Redesigning a small binder against a HicA family toxin, one trial at a time

The target is a bacterial HicA family toxin, the toxin half of a type II toxin-antitoxin system. The binder is a small protein of 89 residues.

Target sequence: MAVREKRQIEGALERKGFTCRVTDHKYYYYYSLAGKKTLVKTKVSLGGKPKTIGGDLLSFMARQCKLTTPEFLELVDCTMDQKIYERVLFDRGLSLE

Starting binder sequence: QNLLRVIAKDKKSSKGDYITVLKDLDRLANNFADKNGEIYEQDAKDYVSFFIDEYSADGKVPVLGDKKLSKKEFAKLLLKYLEEVKKNQ

Every structure and every binding outcome below is computed, judged from how a structure prediction model rated the interface, and none has been measured in the laboratory.

The site on the target mixes greasy and charged surface. Target residues Leu57, Phe60 and Met61 form a nonpolar patch. Around it lie the positively charged Lys43 and Arg63, the negatively charged Asp56, and the polar His25, Ser45 and Gln64, with Pro50 in a nearby loop. The starting binder met this surface mostly with its second helix. There, binder Phe50 covered the greasy patch, Tyr47 and Phe51 added aromatic contacts, and Asp46, Ser49, Asp53 and Glu54 faced polar or charged partners. Arg27, on the first helix, formed a salt bridge with target Asp56.

Each trial changed one to three binder residues in the current lead, meaning the best design so far. A swap was carried forward only if its trial beat that lead.

1. The first trial put glutamate in place of Asp46, proline in place of Ser49 and alanine in place of Phe50. In summary, it was a predicted setback, so the starting design stayed the current lead. All three residues sit on helix 2. Asp46 had hydrogen-bonded to target His25 and Ser45, Ser49 to Lys43, and Phe50 had covered Lys43, Leu57, Phe60, Met61 and Gln64. The variant's interface could not be placed reliably, so its new contacts are unknown. Alanine offers far less greasy surface than phenylalanine, which may have contributed, but the three swaps cannot be separated.

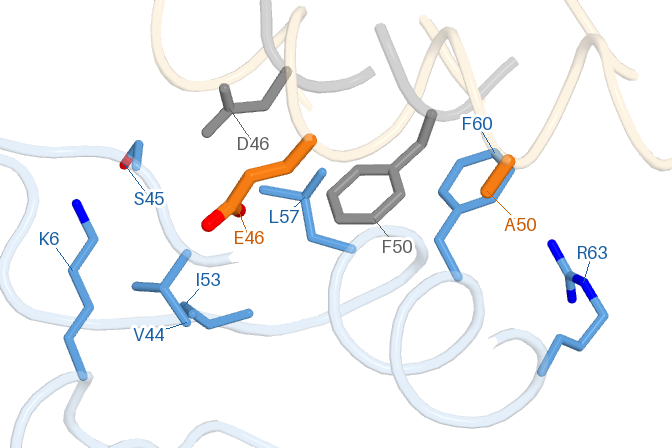
Glutamate in place of Asp46 and alanine in place of Phe50, laid onto the earlier design's pose, with old side chains gray, new ones orange and target residues, including Ser45, Leu57 and Phe60, blue. Throughout, dashed lines are the polar contacts of just the one model drawn; the text goes by what most predictions agree on, which may be fewer bonds.

2. This trial put tyrosine in place of Phe50, leucine in place of Phe51 and tyrosine in place of Glu54. Versus the current lead, the trio was predicted to bind worse, and it was dropped. Phe50 had filled the greasy patch, Phe51 had rested on target Phe60, and Glu54 had touched Phe60 while pairing with Arg63. No trustworthy placement came back for the new side chains. Tyrosine cannot replace glutamate's negative charge beside Arg63, a possible part of the loss, though any of the three could be responsible.

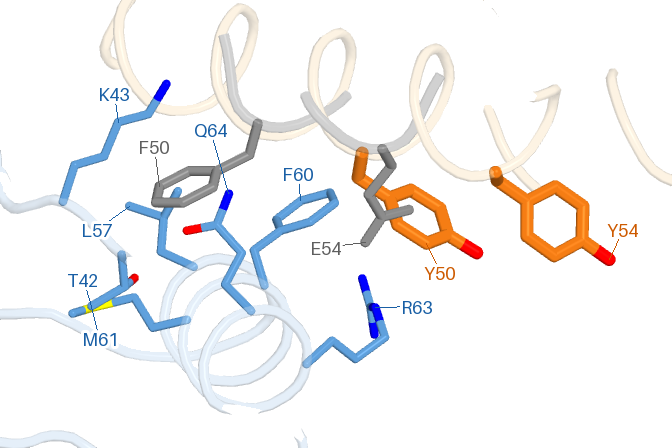
Tyrosine in place of Phe50 and of Glu54, laid onto the earlier design's pose, near target Leu57, Phe60, Met61 and Arg63.

3. Here glutamine replaced Arg27, glutamate replaced Asp46 and tryptophan replaced Tyr47. The computed verdict was destabilizing for binding, and the current lead was unchanged. Arg27 had formed the salt bridge with target Asp56, Asp46 had bonded to His25 and Ser45, and Tyr47 had lain against Asp56, Leu57 and Phe60. The variant's binding mode was too uncertain to read. Glutamine is uncharged and cannot keep the salt bridge, which may explain some of the loss, but the swaps were made together.

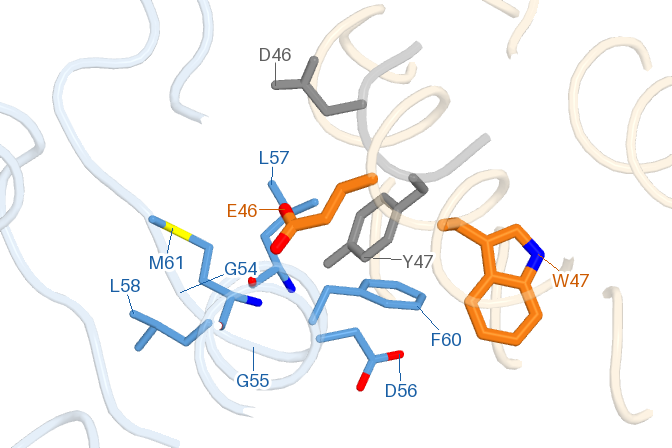
Glutamate in place of Asp46 and tryptophan in place of Tyr47, laid onto the earlier design's pose, near target Asp56, Leu57 and Phe60.

4. The next trial put histidine in place of Asp46, glutamate in place of Phe50 and tyrosine in place of Phe51. In summary, this was another predicted setback, and none of the swaps was kept. Asp46 had served His25 and Ser45 on the target, while Phe50 and Phe51 had both contacted Phe60. The model did not settle on a reliable arrangement. A charged glutamate is poorly suited to the nonpolar surface that Phe50 had covered, a plausible contributor among three inseparable changes.

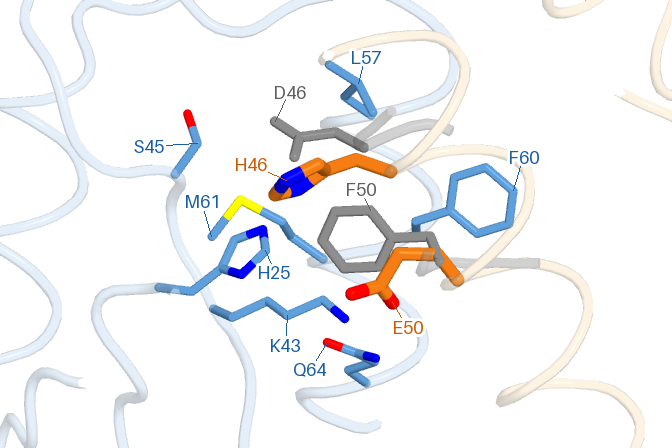
Glutamate in place of Phe50 and histidine in place of Asp46, laid onto the earlier design's pose, near target His25, Leu57, Phe60 and Met61.

5. This trial made a single swap, lysine in place of Phe51. Versus the current lead, it was predicted to bind worse, so Phe51 stayed. In the lead, this helix 2 residue lay against target Phe60. Where lysine would go could not be predicted with confidence. Because nothing else changed, the loss belongs to this swap: lysine gives up an aromatic ring for a charged chain, probably a poor trade beside Phe60.

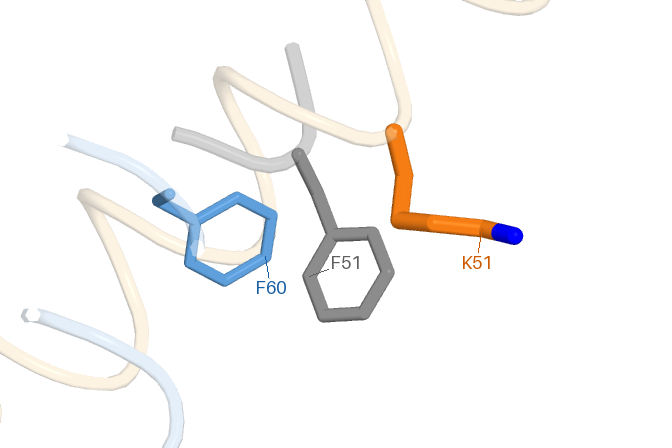
Lysine in place of Phe51, laid onto the earlier design's pose, near target Phe60.

6. Tryptophan replaced Gln42, tyrosine replaced Asp43 and aspartate replaced Phe50. The computed verdict was destabilizing for binding, and the lead held. Gln42 had touched target Ser45 and Asp43 had touched Pro50, both near the start of helix 2, while Phe50 had covered the greasy patch. The new contacts could not be determined. Aspartate is small and charged, so it probably suits that patch badly, but the two other swaps may also have mattered.

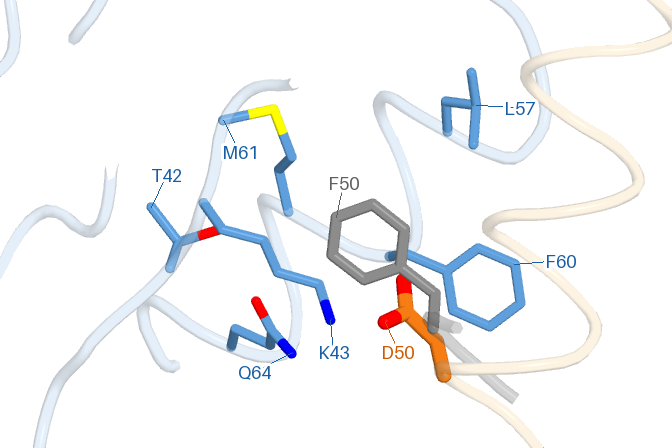
Aspartate in place of Phe50, laid onto the earlier design's pose, near target Lys43, Leu57, Phe60 and Met61.

7. This trial put asparagine in place of Asp46 and changed nothing else. In summary, it was a predicted setback, and Asp46 was retained. Asp46 had hydrogen-bonded to target His25 and Ser45 and rested on Leu57. The variant's pose was not dependable enough to show which of these survived. Asparagine is nearly the same size but has no negative charge, so the charge itself seems to matter here.

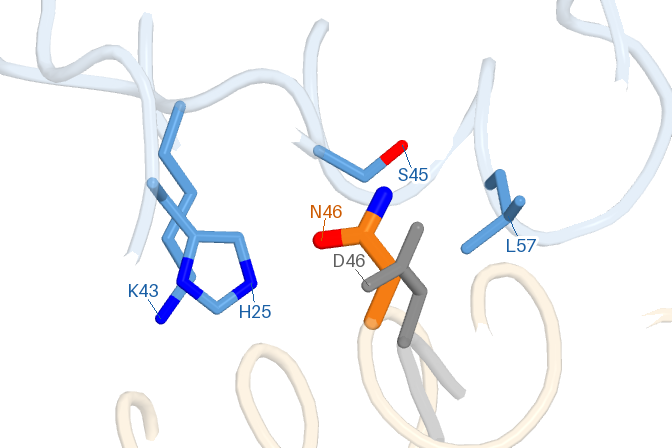
Asparagine in place of Asp46, near target His25, Lys43, Ser45 and Leu57.

8. Another single swap followed, serine in place of Asp53. Versus the current lead, it was predicted to bind worse, and it was not carried forward. On helix 2, Asp53 had formed a salt bridge with target Lys43 and a hydrogen bond to Gln64. No firm interface was predicted for the variant. Serine is polar but uncharged, so it could not have kept the salt bridge, the likeliest reason for the loss.

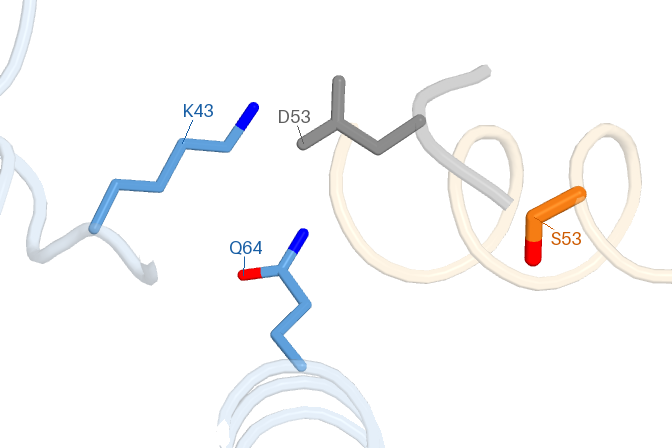
Serine in place of Asp53, laid onto the earlier design's pose, near target Lys43 and Gln64.

9. Arginine took the place of Gln42, alone. The computed verdict was destabilizing for binding, so the lead kept glutamine. Gln42 had made only a packing contact with target Ser45. The arginine's own contacts could not be assigned with any confidence. Target Lys49 is close by, and a second positive charge near it may have been unwelcome.

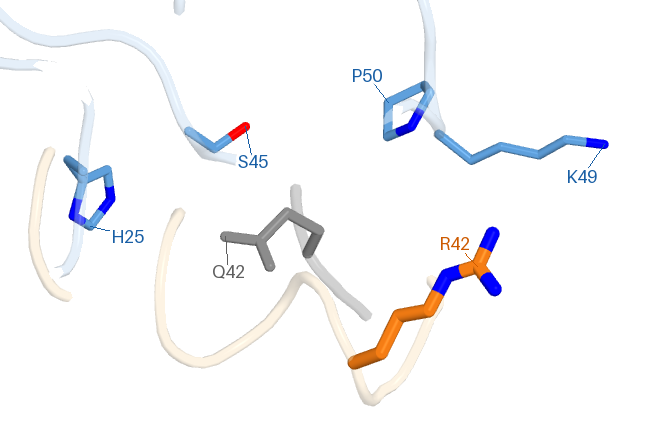
Arginine in place of Gln42, laid onto the earlier design's pose, near target His25, Ser45, Lys49 and Pro50.

10. This trial put arginine in place of Glu83, alone. In summary, it was a predicted improvement, and the design with Arg83 became the current lead. Residue 83 lies on helix 3, away from the interface, and neither the old glutamate nor the new arginine held a steady contact with the target. The swap reversed a charge, but the contacts do not explain why that helped.

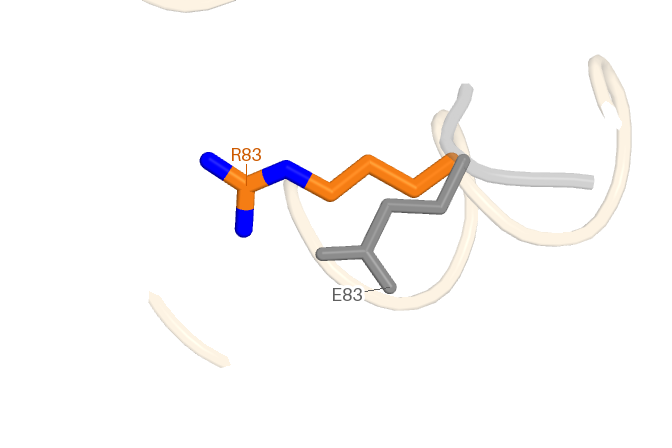
Arginine in place of Glu83, with no target residue close enough to be drawn.

11. Aspartate replaced Glu38, arginine replaced Ser49 and asparagine replaced Glu54. Versus the current lead, this set was predicted to bind far worse, and it was discarded. Glu38, in a loop, had no steady target contact. Ser49 had hydrogen-bonded to target Lys43, and Glu54 had paired with Arg63 while touching Phe60. The variant gave no reliable interface. Arginine beside Lys43 brings like charges together, one possible cause, though the effect cannot be divided among the swaps.

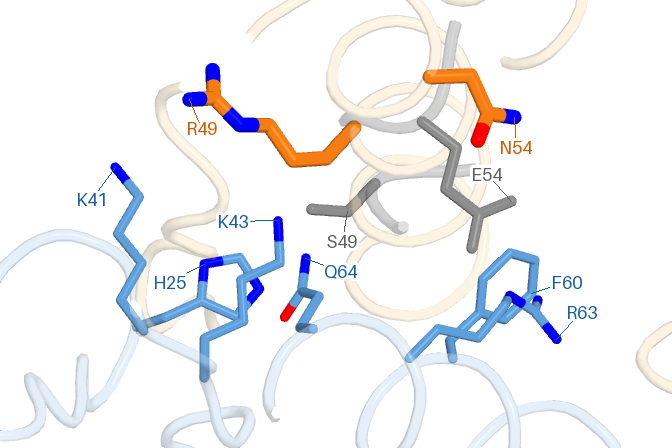
Arginine in place of Ser49 and asparagine in place of Glu54, laid onto the earlier design's pose, near target Lys43, Phe60 and Arg63.

12. This trial shortened one side chain, with aspartate in place of Glu54. The computed verdict was destabilizing for binding, and Glu54 remained. Glutamate had reached target Arg63 for a salt bridge and had also lain against Phe60. What aspartate did instead was not resolved. The charge was the same and only the length differed, so the shorter side chain probably served this spot less well.

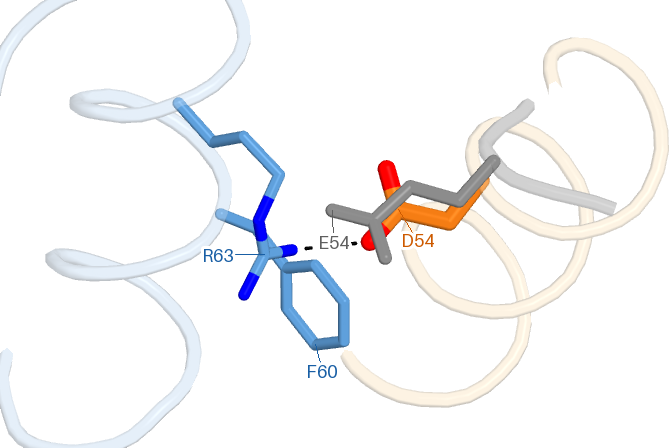
Aspartate in place of Glu54, near target Phe60 and Arg63.

13. Alanine replaced Lys23, serine replaced Asp43 and aspartate replaced Leu64. In summary, the trio was a large predicted improvement, and all three joined Arg83 in the current lead. Residues 23 and 64 had no steady target contact before or after. Residue 43 only grazed target Pro50 and Leu57, as aspartate and as serine alike. Elsewhere, binder Asn31 lost a hydrogen bond to Asp56. The contacts therefore do not account for the gain, and no single swap can be credited.

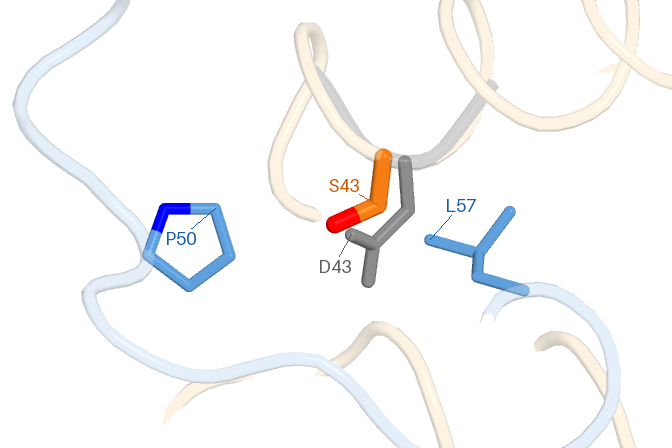
Serine in place of Asp43, near target Pro50 and Leu57.

14. This trial put glutamine in place of Phe50, alanine in place of Glu54 and arginine in place of Tyr55. Versus the current lead, it was predicted to bind far worse, and nothing was carried forward. Phe50 had covered the greasy patch, Glu54 had bridged to target Arg63, and Tyr55 had made slight contact with Phe60 and Arg63. The replacement interface was not predicted with confidence. Alanine has no charge to offer Arg63, which may be part of the loss, but the trial does not isolate it.

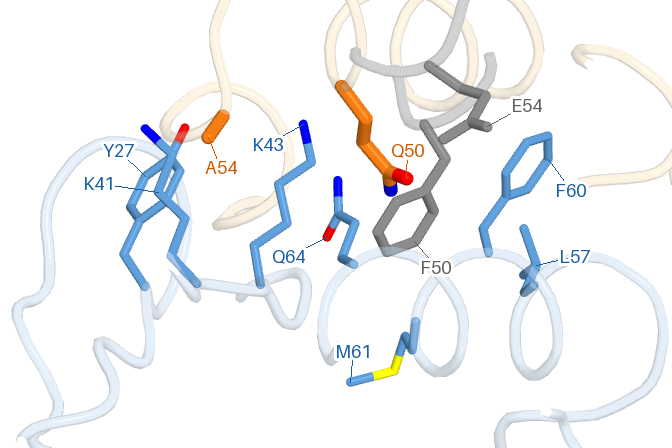
Glutamine in place of Phe50 and alanine in place of Glu54, laid onto the earlier design's pose, near target Leu57, Phe60, Met61 and Gln64.

15. Leucine took the place of Arg27, alone. The computed verdict was strongly destabilizing for binding, and Arg27 stayed. On helix 1, this arginine had formed a salt bridge with target Asp56; leucine made no steady contact with the target at all. An uncharged side chain cannot pair with Asp56, and that lost salt bridge is the likely reason for the large drop.

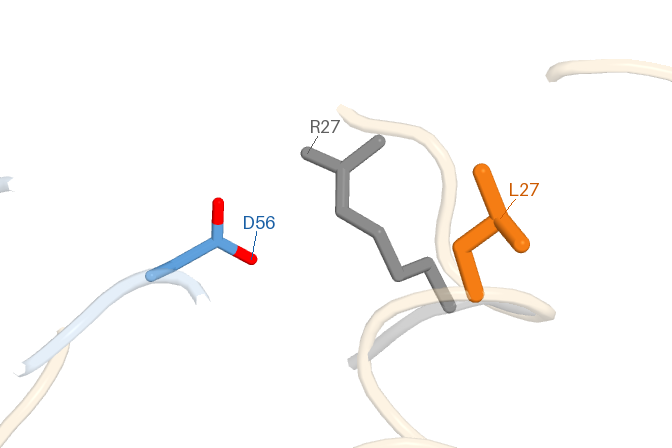
Leucine in place of Arg27, near target Asp56.

16. Proline replaced Tyr47, arginine replaced Ser49 and histidine replaced Glu54. In summary, this was a large predicted setback, and the lead was untouched. Tyr47 had lain against target Asp56 and Phe60, Ser49 had bonded to Lys43, and Glu54 had paired with Arg63. The new contacts remained unclear. Proline tends to disrupt a helix, and residue 47 lies on one, so that may have contributed alongside the other two changes.

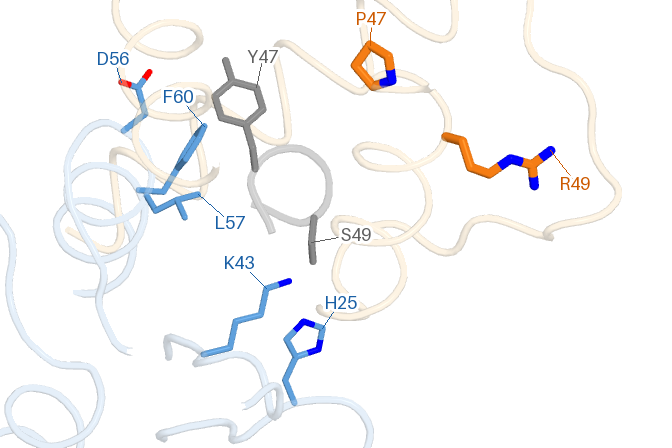
Proline in place of Tyr47 and arginine in place of Ser49, laid onto the earlier design's pose, near target Lys43, Asp56, Leu57 and Phe60.

17. This trial put threonine in place of Ile7, glutamate in place of Gln42 and phenylalanine in place of Pro62. Versus the current lead, the set was predicted to bind far better, and all three swaps were kept. Residues 7 and 62 had no steady target contact before or after. Residue 42 changed markedly: glutamine had only packed against target Ser45, whereas glutamate formed a salt bridge with Lys6, hydrogen bonds to Ser45 and the backbone of Gly48, and packing contacts with Ser45, Gly47 and Lys49. Glu54 also gained packing against Arg63. A negative charge suits the positive Lys6, a likely part of the gain, though the trial does not isolate it.

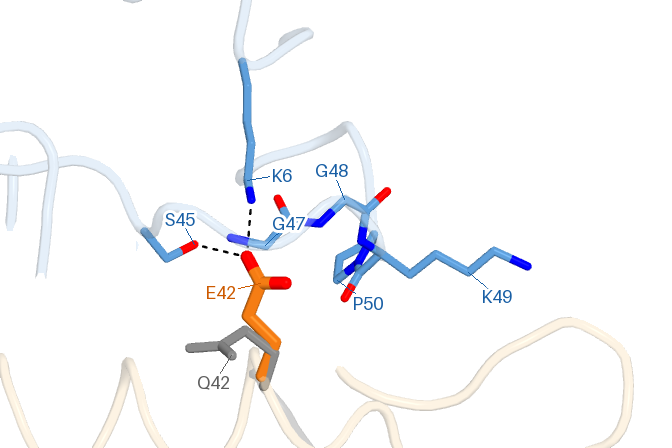
Glutamate in place of Gln42, near target Lys6, Ser45, Gly47, Gly48 and Lys49.

18. Tyrosine replaced Phe32, histidine replaced Tyr40 and lysine replaced Glu54. The computed verdict was strongly destabilizing for binding, and all three were dropped. Phe32, on helix 1, had rested on target Leu57; Tyr40, in a loop, had covered Lys49 and Pro50; Glu54 had packed on Phe60 and Arg63 and paired with the latter. No dependable pose emerged. Lysine next to Arg63 swaps attraction for repulsion, a plausible factor that this combination cannot prove.

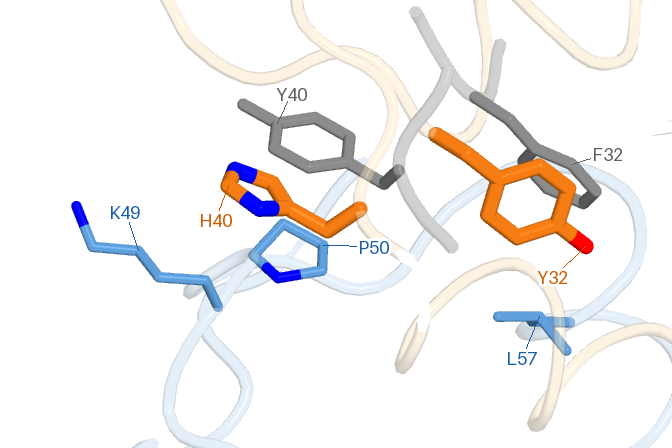
Histidine in place of Tyr40 and tyrosine in place of Phe32, near target Lys49, Pro50 and Leu57.

19. Methionine replaced Leu28, valine replaced Phe32 and lysine again replaced Glu54. In summary, it was a large predicted setback, and the lead stood. Leu28 had packed on target Asp56 and Phe32 on Leu57; their replacements held no steady contact. Lys54 merely grazed Phe60 and lost the salt bridge with Arg63, as expected when the charge is reversed. Asn31 gained hydrogen bonds to Asp56 and packing against it but let go of Met1, and Glu42 lost its links to Lys6 and Ser45. The new Asn31 contacts evidently did not compensate, and the swaps cannot be ranked.

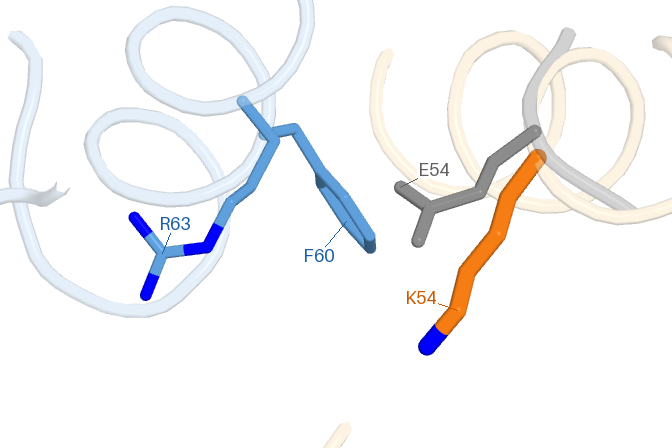
Lysine in place of Glu54, near target Phe60 and Arg63.

The best design overall was the one set in trial 17. It carries Thr7, Ala23, Glu42, Ser43, Phe62, Asp64 and Arg83, and was predicted to bind far better than the starting design.

Final binder sequence: QNLLRVTAKDKKSSKGDYITVLADLDRLANNFADKNGEIYEESAKDYVSFFIDEYSADGKVFVDGDKKLSKKEFAKLLLKYLREVKKNQ

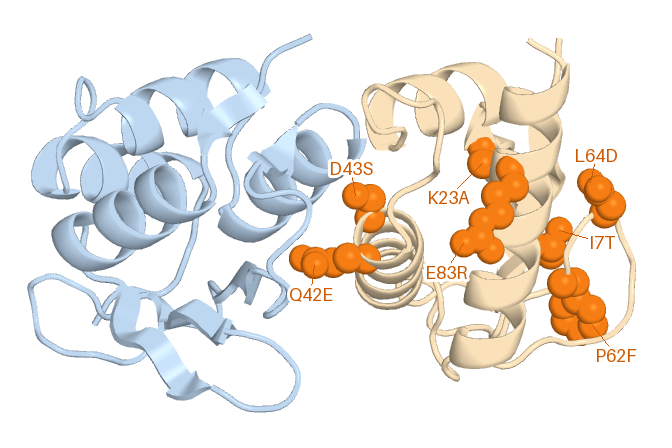
The whole final complex, with the target pale blue, the binder pale orange and the side chains that differ from the start shown as orange spheres.

What this target wants, as far as the predictions show, is a binder that matches its charges around a greasy center. Binder position 50 sits at that center, over target Leu57, Phe60 and Met61. Phenylalanine was favored there over alanine, tyrosine, glutamate, aspartate and glutamine, though always in trials with other swaps. Tyr47 and Phe32 add aromatic contacts nearby, again with only combined evidence. Phe51 is better supported, since lysine alone was unfavorable there.

Around the center, the predictions favor acidic side chains facing the target's basic ones. Asp53 suits Lys43, and serine was a poor substitute. Glu54 suits Arg63, and even aspartate fell short, so length seems to count as well as charge. Asp46 beside His25 was favored over asparagine. Glu42 reaches Lys6 and came in with a large gain, shared with two other swaps, while arginine alone at that position was unfavorable. The pattern reverses at target Asp56, which calls for a positive side chain: replacing Arg27 with leucine alone cost a great deal.

The predictions advise against placing positive charge at positions 42, 51 or 54, or polar groups at position 50. They also give reason for caution about proline within helix 2 and about replacing Ser49 with arginine near Lys43, although neither was tested alone. Finally, swaps away from the interface can matter: Arg83 helped on its own without touching the target, for reasons the contacts do not reveal.